The surface this binder covers is made of several helices and a short loop on a DNA ligase LigA-related protein from Bacillota, possibly one domain of it. The binder is a 124-residue nanobody with three binding loops, CDR1 to CDR3. Nothing here is measured in a lab: every structure and outcome is a computed prediction.

Target sequence: MNEEKIIEKLNRRQRQILVHSFLYYKLNESIIPDPTYDQWCMELVDLQEQYPELAKKTAYYNICQHFDRSGSGFFIKNYPPEIISTAFHLLYQHYKKRDLDLRFEDFIVRYGYYI

Starting binder: EVQLVESGGGLVRAGGSLRLSCAASLRTFFLGIYAVGWFRQDPGKEREFVAAISLLEGETSYPDSVKGRFTISKDNARNAVYLQMNNLKPEDTAVYYCAVIFWGELNSDDYDYWGQGTQVTVSS

Here is the predicted structure of the unmutated complex.
């Protein structure tokens, strides 16, 4: 796997875990099982340790370097806007499948967020 | 408000090929998704699993009915998923749906969010 593909994989895993960390720790919501989240955290840590110089070149290394083998995103205080937006759209679709009858902008107000 | 948009359907002769595309109207939507799948349905029949790919590791799943003829792939740069359908047969005629699953088995019949579908018609 060449360096460009490794950086692409790191960026994808970082963004994925940030989305689910936001849901869990900021919104008290979960759309994946807890063991799956824990596994993805450990896999990110392993990948960053395997390629430490490439990890430094990723968009969210400033946040994701602080994940460790105790394995959670509880330490994260501020999330990038793209992560917050993505998380809310996923959560909205999760609840729409479960008969939510609200517009998106009204839905996010439940969590104290505004467009 | 986020939509899954299928494209690439149409009419083709038996033995021909088509390539279907699936993209989300929000480009970052796939960042939180475990897998994308393709399903197909004839009028009055149950929906049939056709293919799926996990977005992180690229693991794929196919039923025997399409294995060797259909290939699912992902383009992370374009945030799109493709279904290449080769050696098409009249029995492949159906509406093809893109769907996403937050977590689960690739061949699950209970995906979390679905597109509108695109018609594929294979003539003799």
């Amino acid at each position: 796997m060449n360096e460009e593909k490794i950086i692409e994989k790191l960026n994808r895993r970082q963004r994925q875990i940030l989305v689910h960390s936001f849901l869990y720790y900021k919104l008290n919501e979960s759309i994946i099982p807890d063991p799956t989240y824990d596994q993805w955290c450990m896999e990110l840590v392993d990948l960053q340790e395997q390629y430490p110089e490439l990890a430094k070149k990723t968009a969210y290394y400033n946040i994701c370097q602080h994940f460790d083998r105790s394995g959670s995103g509880f330490f994260i205080k501020n999330y990038p806007p793209e992560i917050i937006s993505t998380a809310f759209h996923l959560l909205y679709q999760h609840y729409k499948k479960r008969d939510l009858d609200l517009r998106f902008e009204d839905f996010i107000v439940r969590y104290g967020y505004y467009i | 408000e986020v939509q899954l948009v299928e494209s690439g359907g149409g009419l083709v002769r038996a033995g021909g090929s088509l390539r279907l595309s699936c993209a989300a109207s929000l480009r970052t939507f796939f960042l939180g998704i475990y897998a994308v799948g393709w399903f197909r349905q004839d009028p009055g029949k149950e929906r049939e699993f056709v293919a799926a790919i996990s977005l992180l590791e690229g693991e794929t799943s196919y039923p025997d009915s399409v294995k060797g003829r259909f290939t699912i792939s992902k383009d992370n740069a374009r945030n799109a998923v493709y279904l290449q359908m080769n050696n098409l047969k009249p029995e492949d005629t159906a509406v093809y749906y893109c769907a996403v699953i937050f977590w689960g088995e690739l061949n699950s019949d209970d995906y979390d969010y679905w597109g509108q579908g695109t018609q594929v018609t294979v003539s003799s």

Numbering runs sequentially along each chain, not by an antibody scheme. All mutations are in the binder. Each mutant is made from and compared with the running best, initially the starting binder.

Problem: Is predicted binding preserved, improved or reduced after mutating leucine 31 to aspartate in CDR1 and leucine 55 to glycine in CDR2?

Solution: Sharply reduced. Leu31 rests against the target's Arg15 and Leu55 grazes its Arg12, but the mutant cannot be placed reliably. Losing nonpolar surface may be the cause, though neither mutation can be blamed alone.

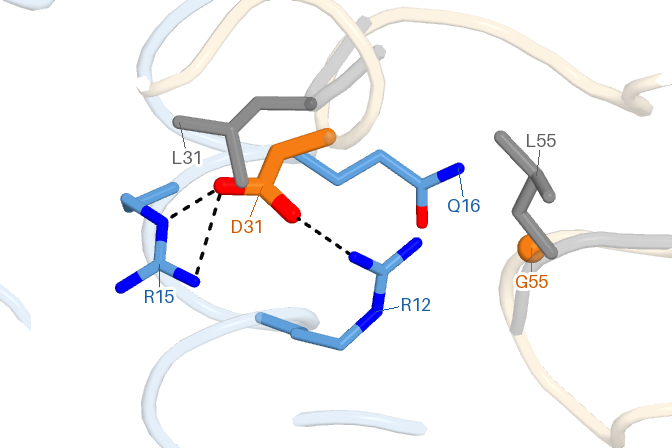
Leucine 31 to aspartate and leucine 55 to glycine near target Arg12, Arg15 and Gln16, with old side chains gray, new ones orange and target residues blue. In every panel, a dashed line is a polar contact in that particular model; only those that persist from model to model count as bonds in the text.

Problem: Does tryptophan 103 to phenylalanine, in CDR3, enhance predicted binding?

Solution: No, it reduces it. Trp103 lies against the target's Pro33, Thr36 and Trp40. Phenylalanine keeps the first two but loses Trp40, suggesting that the larger ring system is needed to span this patch.

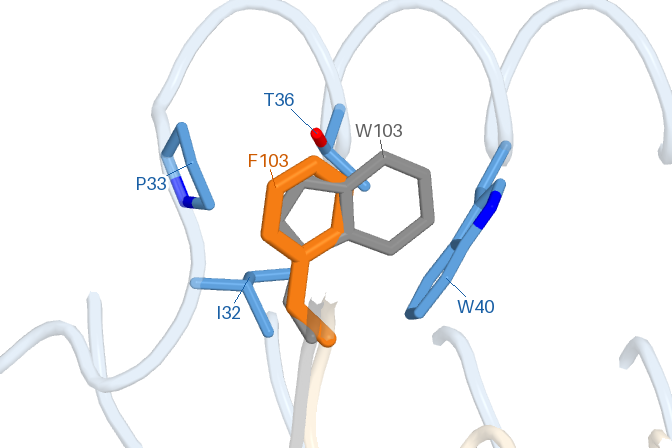
Tryptophan 103 to phenylalanine, with target Ile32, Pro33, Thr36 and Trp40.

Problem: How does aspartate 112 to tyrosine, in CDR3, alter modelled recognition of the target?

Solution: Recognition worsens greatly. Asp112 forms a salt bridge with the target's Lys97, which neutral tyrosine cannot do, and no dependable binding arrangement emerges.

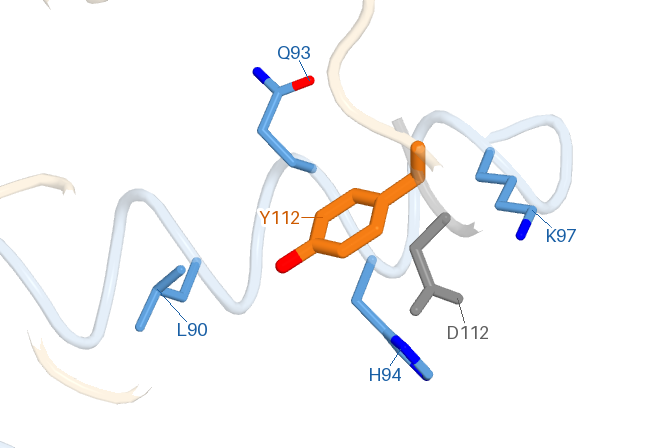
Aspartate 112 to tyrosine, with target Gln93, His94 and Lys97.

Problem: With leucine 26 to serine in CDR1 and leucine 56 to aspartate in CDR2, is the mutant expected to outperform the running best?

Solution: No, it underperforms. Ser26 loses the leucine's contact with the target's His89. Asp56 trades packing against the target's Arg13 and Gln16 for a salt bridge to Arg13. The new charge pair apparently does not make up for the combined losses.

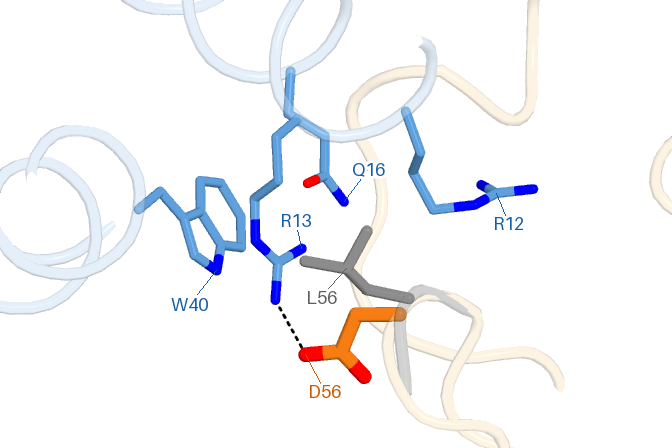
Leucine 56 to aspartate, with target Arg12, Arg13 and Gln16.

Problem: Which direction does predicted binding move with tyrosine 111 to serine, in CDR3?

Solution: Steeply downward. Tyr111 only brushes the target's Lys97, yet the mutant has no trustworthy placement. So faint a contact does not explain this; the ring may support the loop's shape.

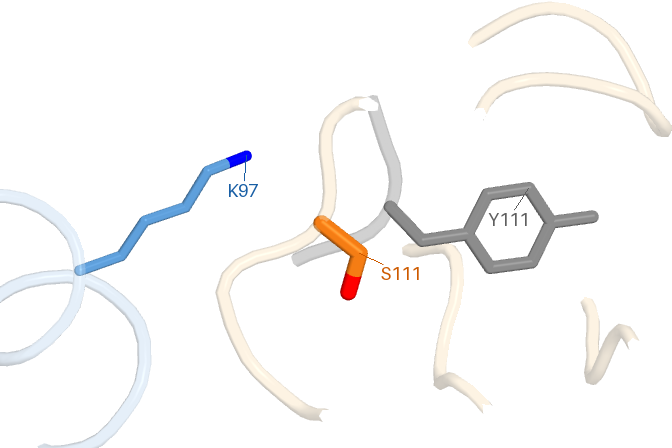
Tyrosine 111 to serine, laid onto the earlier design's pose, with target Lys97.

Problem: Is predicted binding preserved, improved or reduced after mutating phenylalanine 102 to tyrosine and tyrosine 113 to phenylalanine, both in CDR3?

Solution: Improved, and this mutant becomes the running best. Tyr102 keeps the contacts with the target's Ile31, Leu90 and His94 and adds a hydrogen bond to the Leu90 backbone. Phe113 still lies against the target's Gln93, and binder Leu56 gains contact with target Arg12. Both rings keep their packing, but the credit cannot be divided.

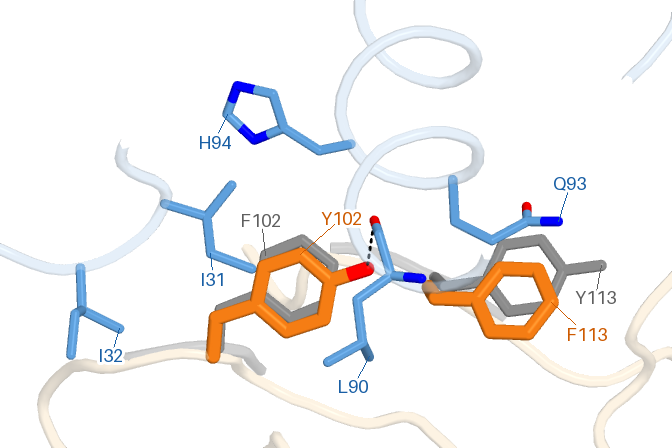
Phenylalanine 102 to tyrosine and tyrosine 113 to phenylalanine, with target Ile31, Leu90, Gln93 and His94.

Problem: Does combining phenylalanine 29 to aspartate with leucine 31 to tryptophan, both in CDR1, enhance predicted binding?

Solution: No, it reduces it heavily. Phe29 covers the target's His89, Leu90 and Gln93, while Leu31 meets its Arg15. The mutant's position is uncertain. A charge on that partly nonpolar patch, extra bulk at 31, or both could be responsible.

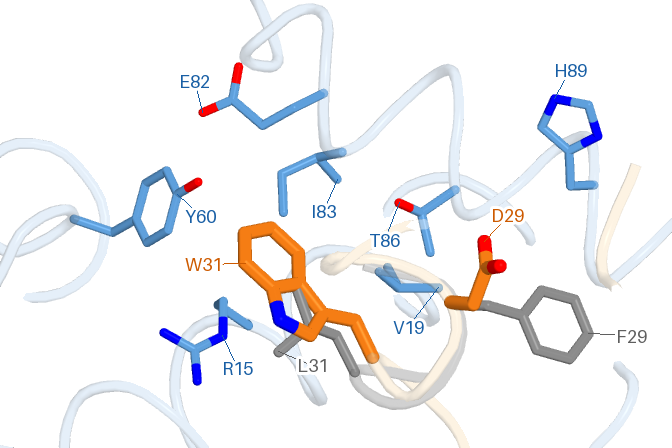
Phenylalanine 29 to aspartate and leucine 31 to tryptophan, with target Arg15, Val19, Thr86 and His89.

Problem: How does leucine 55 to tyrosine, in CDR2, alter modelled recognition?

Solution: Recognition worsens markedly. Tyrosine turns a glancing touch on the target's Arg12 into full packing. However, binder Glu57 loses its salt bridge to target Lys9 and ends up near the like-charged target Glu43. The larger ring may displace the loop.

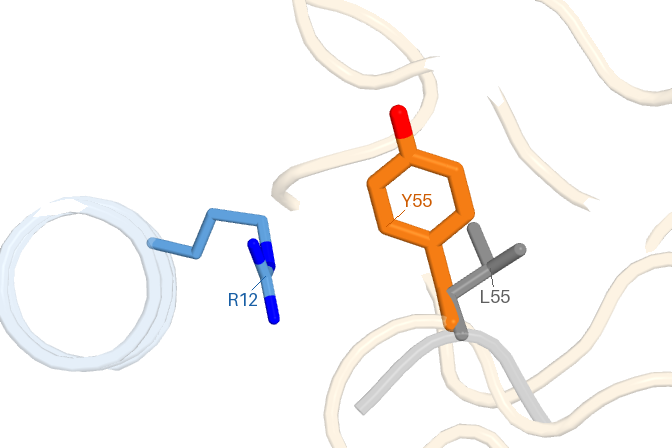
Leucine 55 to tyrosine, with target Arg12.

Problem: Is tyrosine 34 to valine, in CDR1, expected to outperform the running best?

Solution: No, it falls far short. Tyr34 just reaches the target's Trp40, and with valine the complex cannot be modelled with confidence. That small contact hardly accounts for the drop, so the tyrosine may have a structural role.

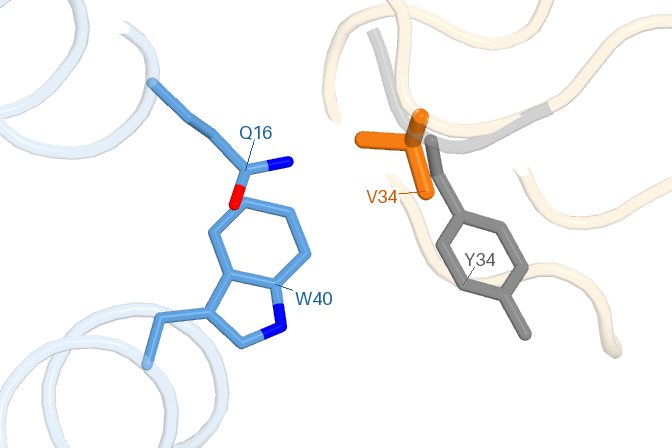
Tyrosine 34 to valine, laid onto the earlier design's pose, with target Gln16 and Trp40.

Problem: Which direction does predicted binding move with glycine 32 to serine, in CDR1?

Solution: Far downward. The glycine's backbone hydrogen bond to the target's His20 gives way to faint contacts with its Arg12, Arg15, Gln16, Val19 and Thr86. Binder Phe30 gains a backbone hydrogen bond to Arg12, but binder Thr28 loses its bond to Thr86, and Phe29 leaves target His89 and Gln93. In this sequence context, the added side chain seems to shift CDR1 unfavorably.

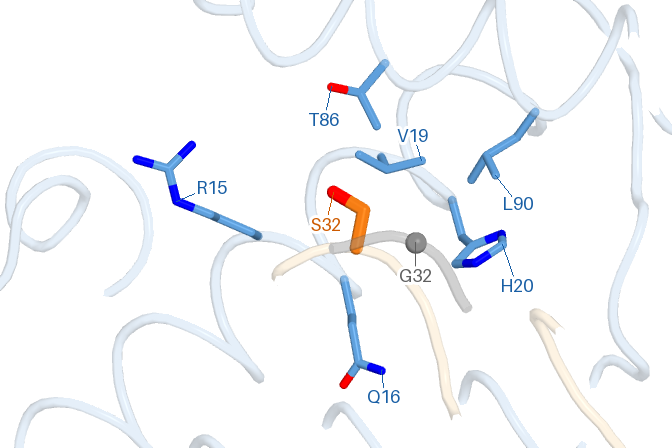
Glycine 32 to serine, with target Arg15, Gln16, Val19, His20 and Thr86.

Problem: Is predicted binding preserved, improved or reduced after mutating tyrosine 102 to threonine, in CDR3?

Solution: Greatly reduced. Tyr102 sits among the target's Ile31, Leu90 and His94, and no reliable complex appears without it. Threonine also has a hydroxyl but is much shorter, which suggests that the ring is what this site needs.

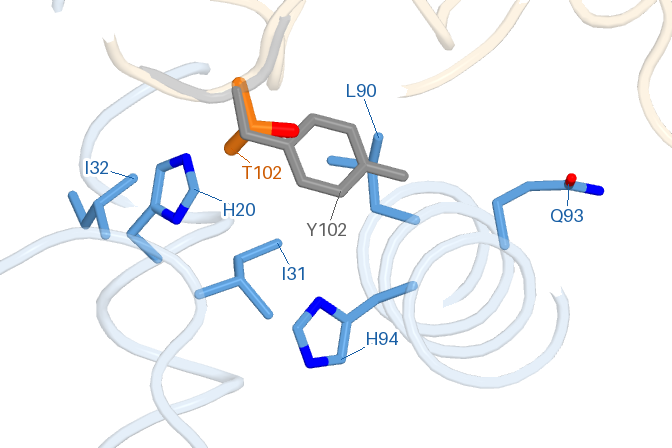
Tyrosine 102 to threonine, with target Ile31, Leu90 and His94.

Problem: Does combining leucine 26 to lysine with phenylalanine 29 to tyrosine, both in CDR1, enhance predicted binding?

Solution: No, it reduces it severely. Both original residues lean on the target's His89, and the mutant finds no convincing position. Each mutation adds polarity there, a plausible cost, but their effects are not separable.

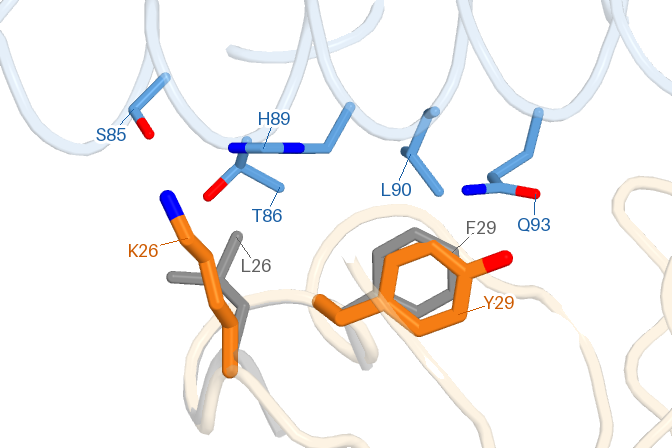
Leucine 26 to lysine and phenylalanine 29 to tyrosine, with target Thr86, His89, Leu90 and Gln93.

Problem: How do phenylalanine 29 to leucine in CDR1 and phenylalanine 113 to leucine in CDR3 alter modelled recognition?

Solution: Recognition worsens a great deal. Leu29 keeps the target's Leu90 but loses its His89 and Gln93, while Leu113 still meets Gln93. Binder Glu57 also approaches target Glu43. Nonpolar character alone seems insufficient in at least one of the two positions.

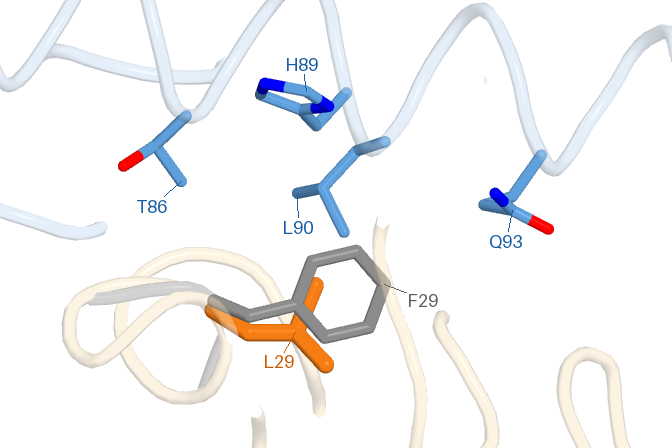
Phenylalanine 29 to leucine, with target His89, Leu90 and Gln93.

Problem: Is glutamate 57 to aspartate, in CDR2, expected to outperform the running best?

Solution: No, it underperforms. Glu57 forms salt bridges with the target's Lys9 and Arg13, whereas Asp57 holds no lasting contact, despite new backbone hydrogen bonds from binder Phe30 and Leu55 to target Arg12. The charge is the same, so the shorter reach is the likely cause.

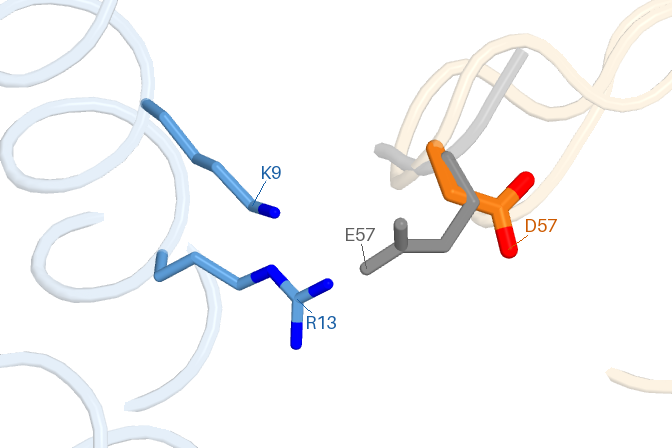
Glutamate 57 to aspartate, with target Lys9 and Arg13.

Problem: Which direction does predicted binding move with threonine 28 to valine and phenylalanine 29 to tyrosine, both in CDR1?

Solution: Sharply downward. Valine lacks the hydroxyl for Thr28's hydrogen bond to the target's Thr86 and only skims that residue and target Glu82. Tyr29 keeps the target's His89 and Leu90 but loses Gln93. Either mutation could account for the drop.

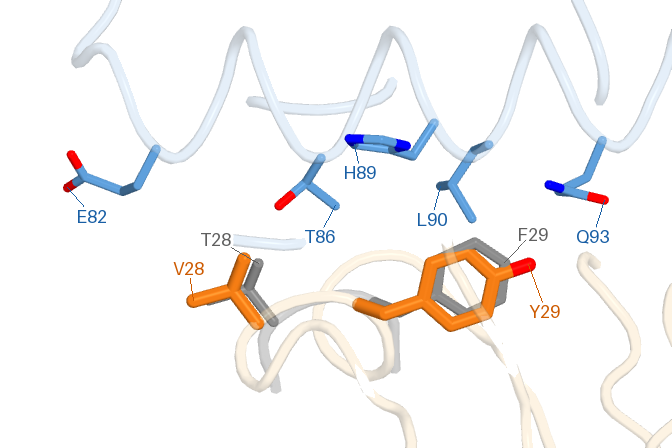
Threonine 28 to valine and phenylalanine 29 to tyrosine, with target Glu82, Thr86, His89 and Leu90.

Problem: Is predicted binding preserved, improved or reduced after mutating aspartate 112 to leucine, in CDR3?

Solution: Much reduced. Leucine cannot form the salt bridge to the target's Lys97, and the binder's placement becomes doubtful. It is closer to aspartate in size than tyrosine is, so the two results together point to the missing charge.

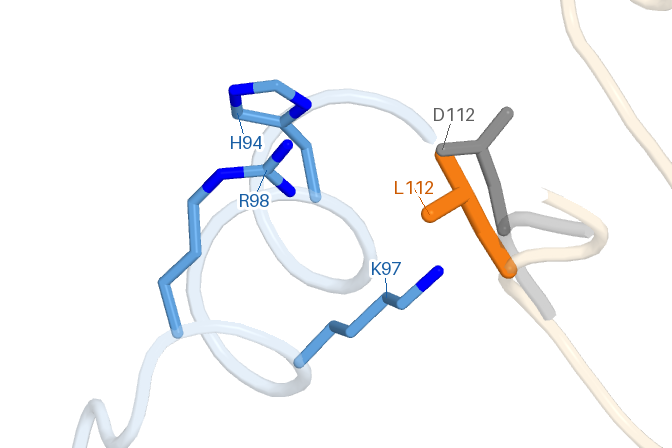
Aspartate 112 to leucine, with target His94, Lys97 and Arg98.

Problem: Does phenylalanine 29 to serine, in CDR1, enhance predicted binding?

Solution: No, it reduces it drastically. Small, polar serine is a poor substitute for a ring spanning the target's His89, Leu90 and Gln93, and no credible arrangement results. This mutant isolates position 29 and shows that it matters on its own.

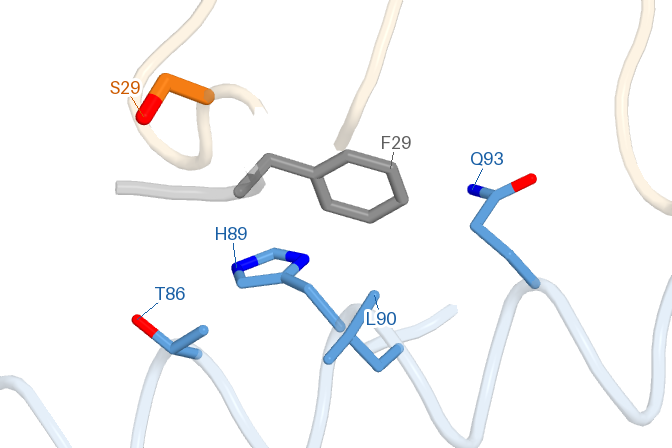
Phenylalanine 29 to serine, with target His89, Leu90 and Gln93.

Problem: How do glycine 32 to serine in CDR1 and tyrosine 102 to phenylalanine in CDR3 alter modelled recognition?

Solution: Recognition improves, giving a new running best. Ser32 again trades the bond to target His20 for light contacts. Phe102 still nestles against the target's Ile31, Leu90 and His94, without the hydrogen bond. Binder Phe30 and Asp110 gain backbone hydrogen bonds to target Arg12 and Lys97 respectively, and binder Tyr34 settles onto target Trp40. Meanwhile, binder Leu26, Thr28 and Phe29 lose target His89, Thr86 and Gln93 respectively.

The same serine does far worse alongside Tyr102, so its effect appears to depend on position 102. Perhaps there is room for only one of the two hydroxyls.

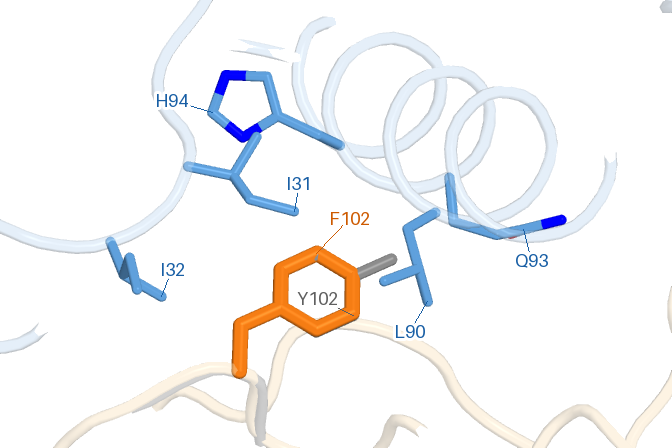
Tyrosine 102 to phenylalanine, with target Ile31, Leu90 and His94.

Problem: Is leucine 56 to tyrosine, in CDR2, expected to outperform the running best?

Solution: Yes, it outperforms and is carried forward. Tyrosine lies against the same target residues as the leucine now does, Lys9, Arg12 and Arg13, while binder Phe29 loses target His89. The contacts alone do not explain the gain, but an aromatic face can pair well with long, positively charged side chains.

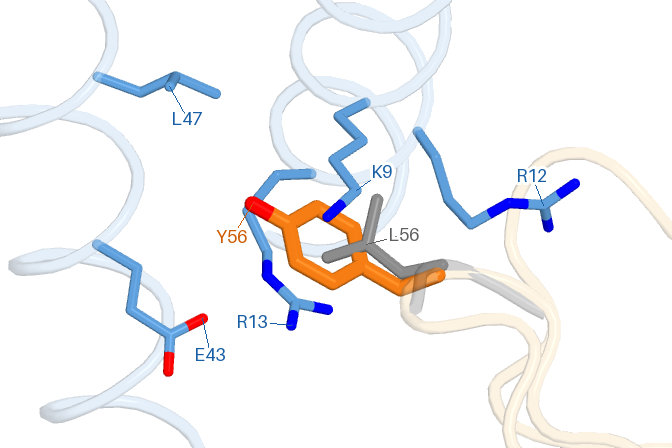
Leucine 56 to tyrosine, with target Lys9, Arg12 and Arg13.

This mutant is the best overall, with a confidently modelled interface and predicted binding far better than the start. It carries glycine 32 to serine, leucine 56 to tyrosine and tyrosine 113 to phenylalanine, with position 102 back at phenylalanine.

Final binder: EVQLVESGGGLVRAGGSLRLSCAASLRTFFLSIYAVGWFRQDPGKEREFVAAISLYEGETSYPDSVKGRFTISKDNARNAVYLQMNNLKPEDTAVYYCAVIFWGELNSDDYDFWGQGTQVTVSS

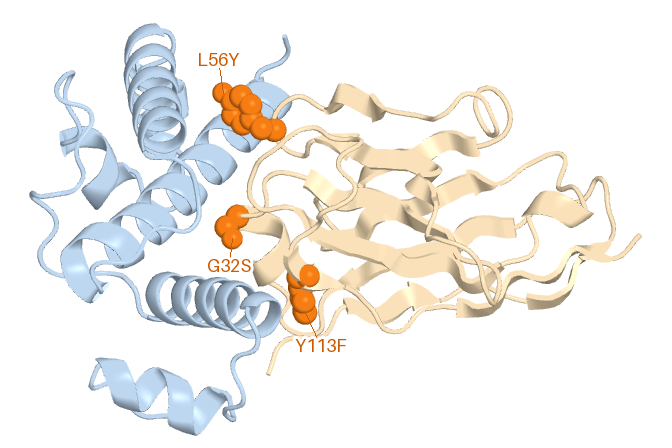
The whole final complex, with the target pale blue, the binder pale orange and side chains that differ from the start as orange spheres.

For this target, the predictions favor aromatic rings at several binder positions: Phe29 on target Leu90, Phe102 among target Ile31, Leu90 and His94, Trp103 stretching from target Pro33 to Trp40, and Phe113 on target Gln93. They favor Tyr56 against the target's basic Lys9, Arg12 and Arg13, with the binder's CDR1 and CDR2 backbone hydrogen bonding to Arg12. The target's Lys97 calls for negative charge, supplied by binder Asp112 together with Asp110.

The predictions argue against shrinking the rings at 29, 102 and 103, neutralizing Asp112, shortening Glu57, putting tyrosine at 55, or pairing Ser32 with Tyr102. They also favor keeping binder Tyr34 and Tyr111, whose contacts look minor but whose replacement by smaller residues is computed to be very costly.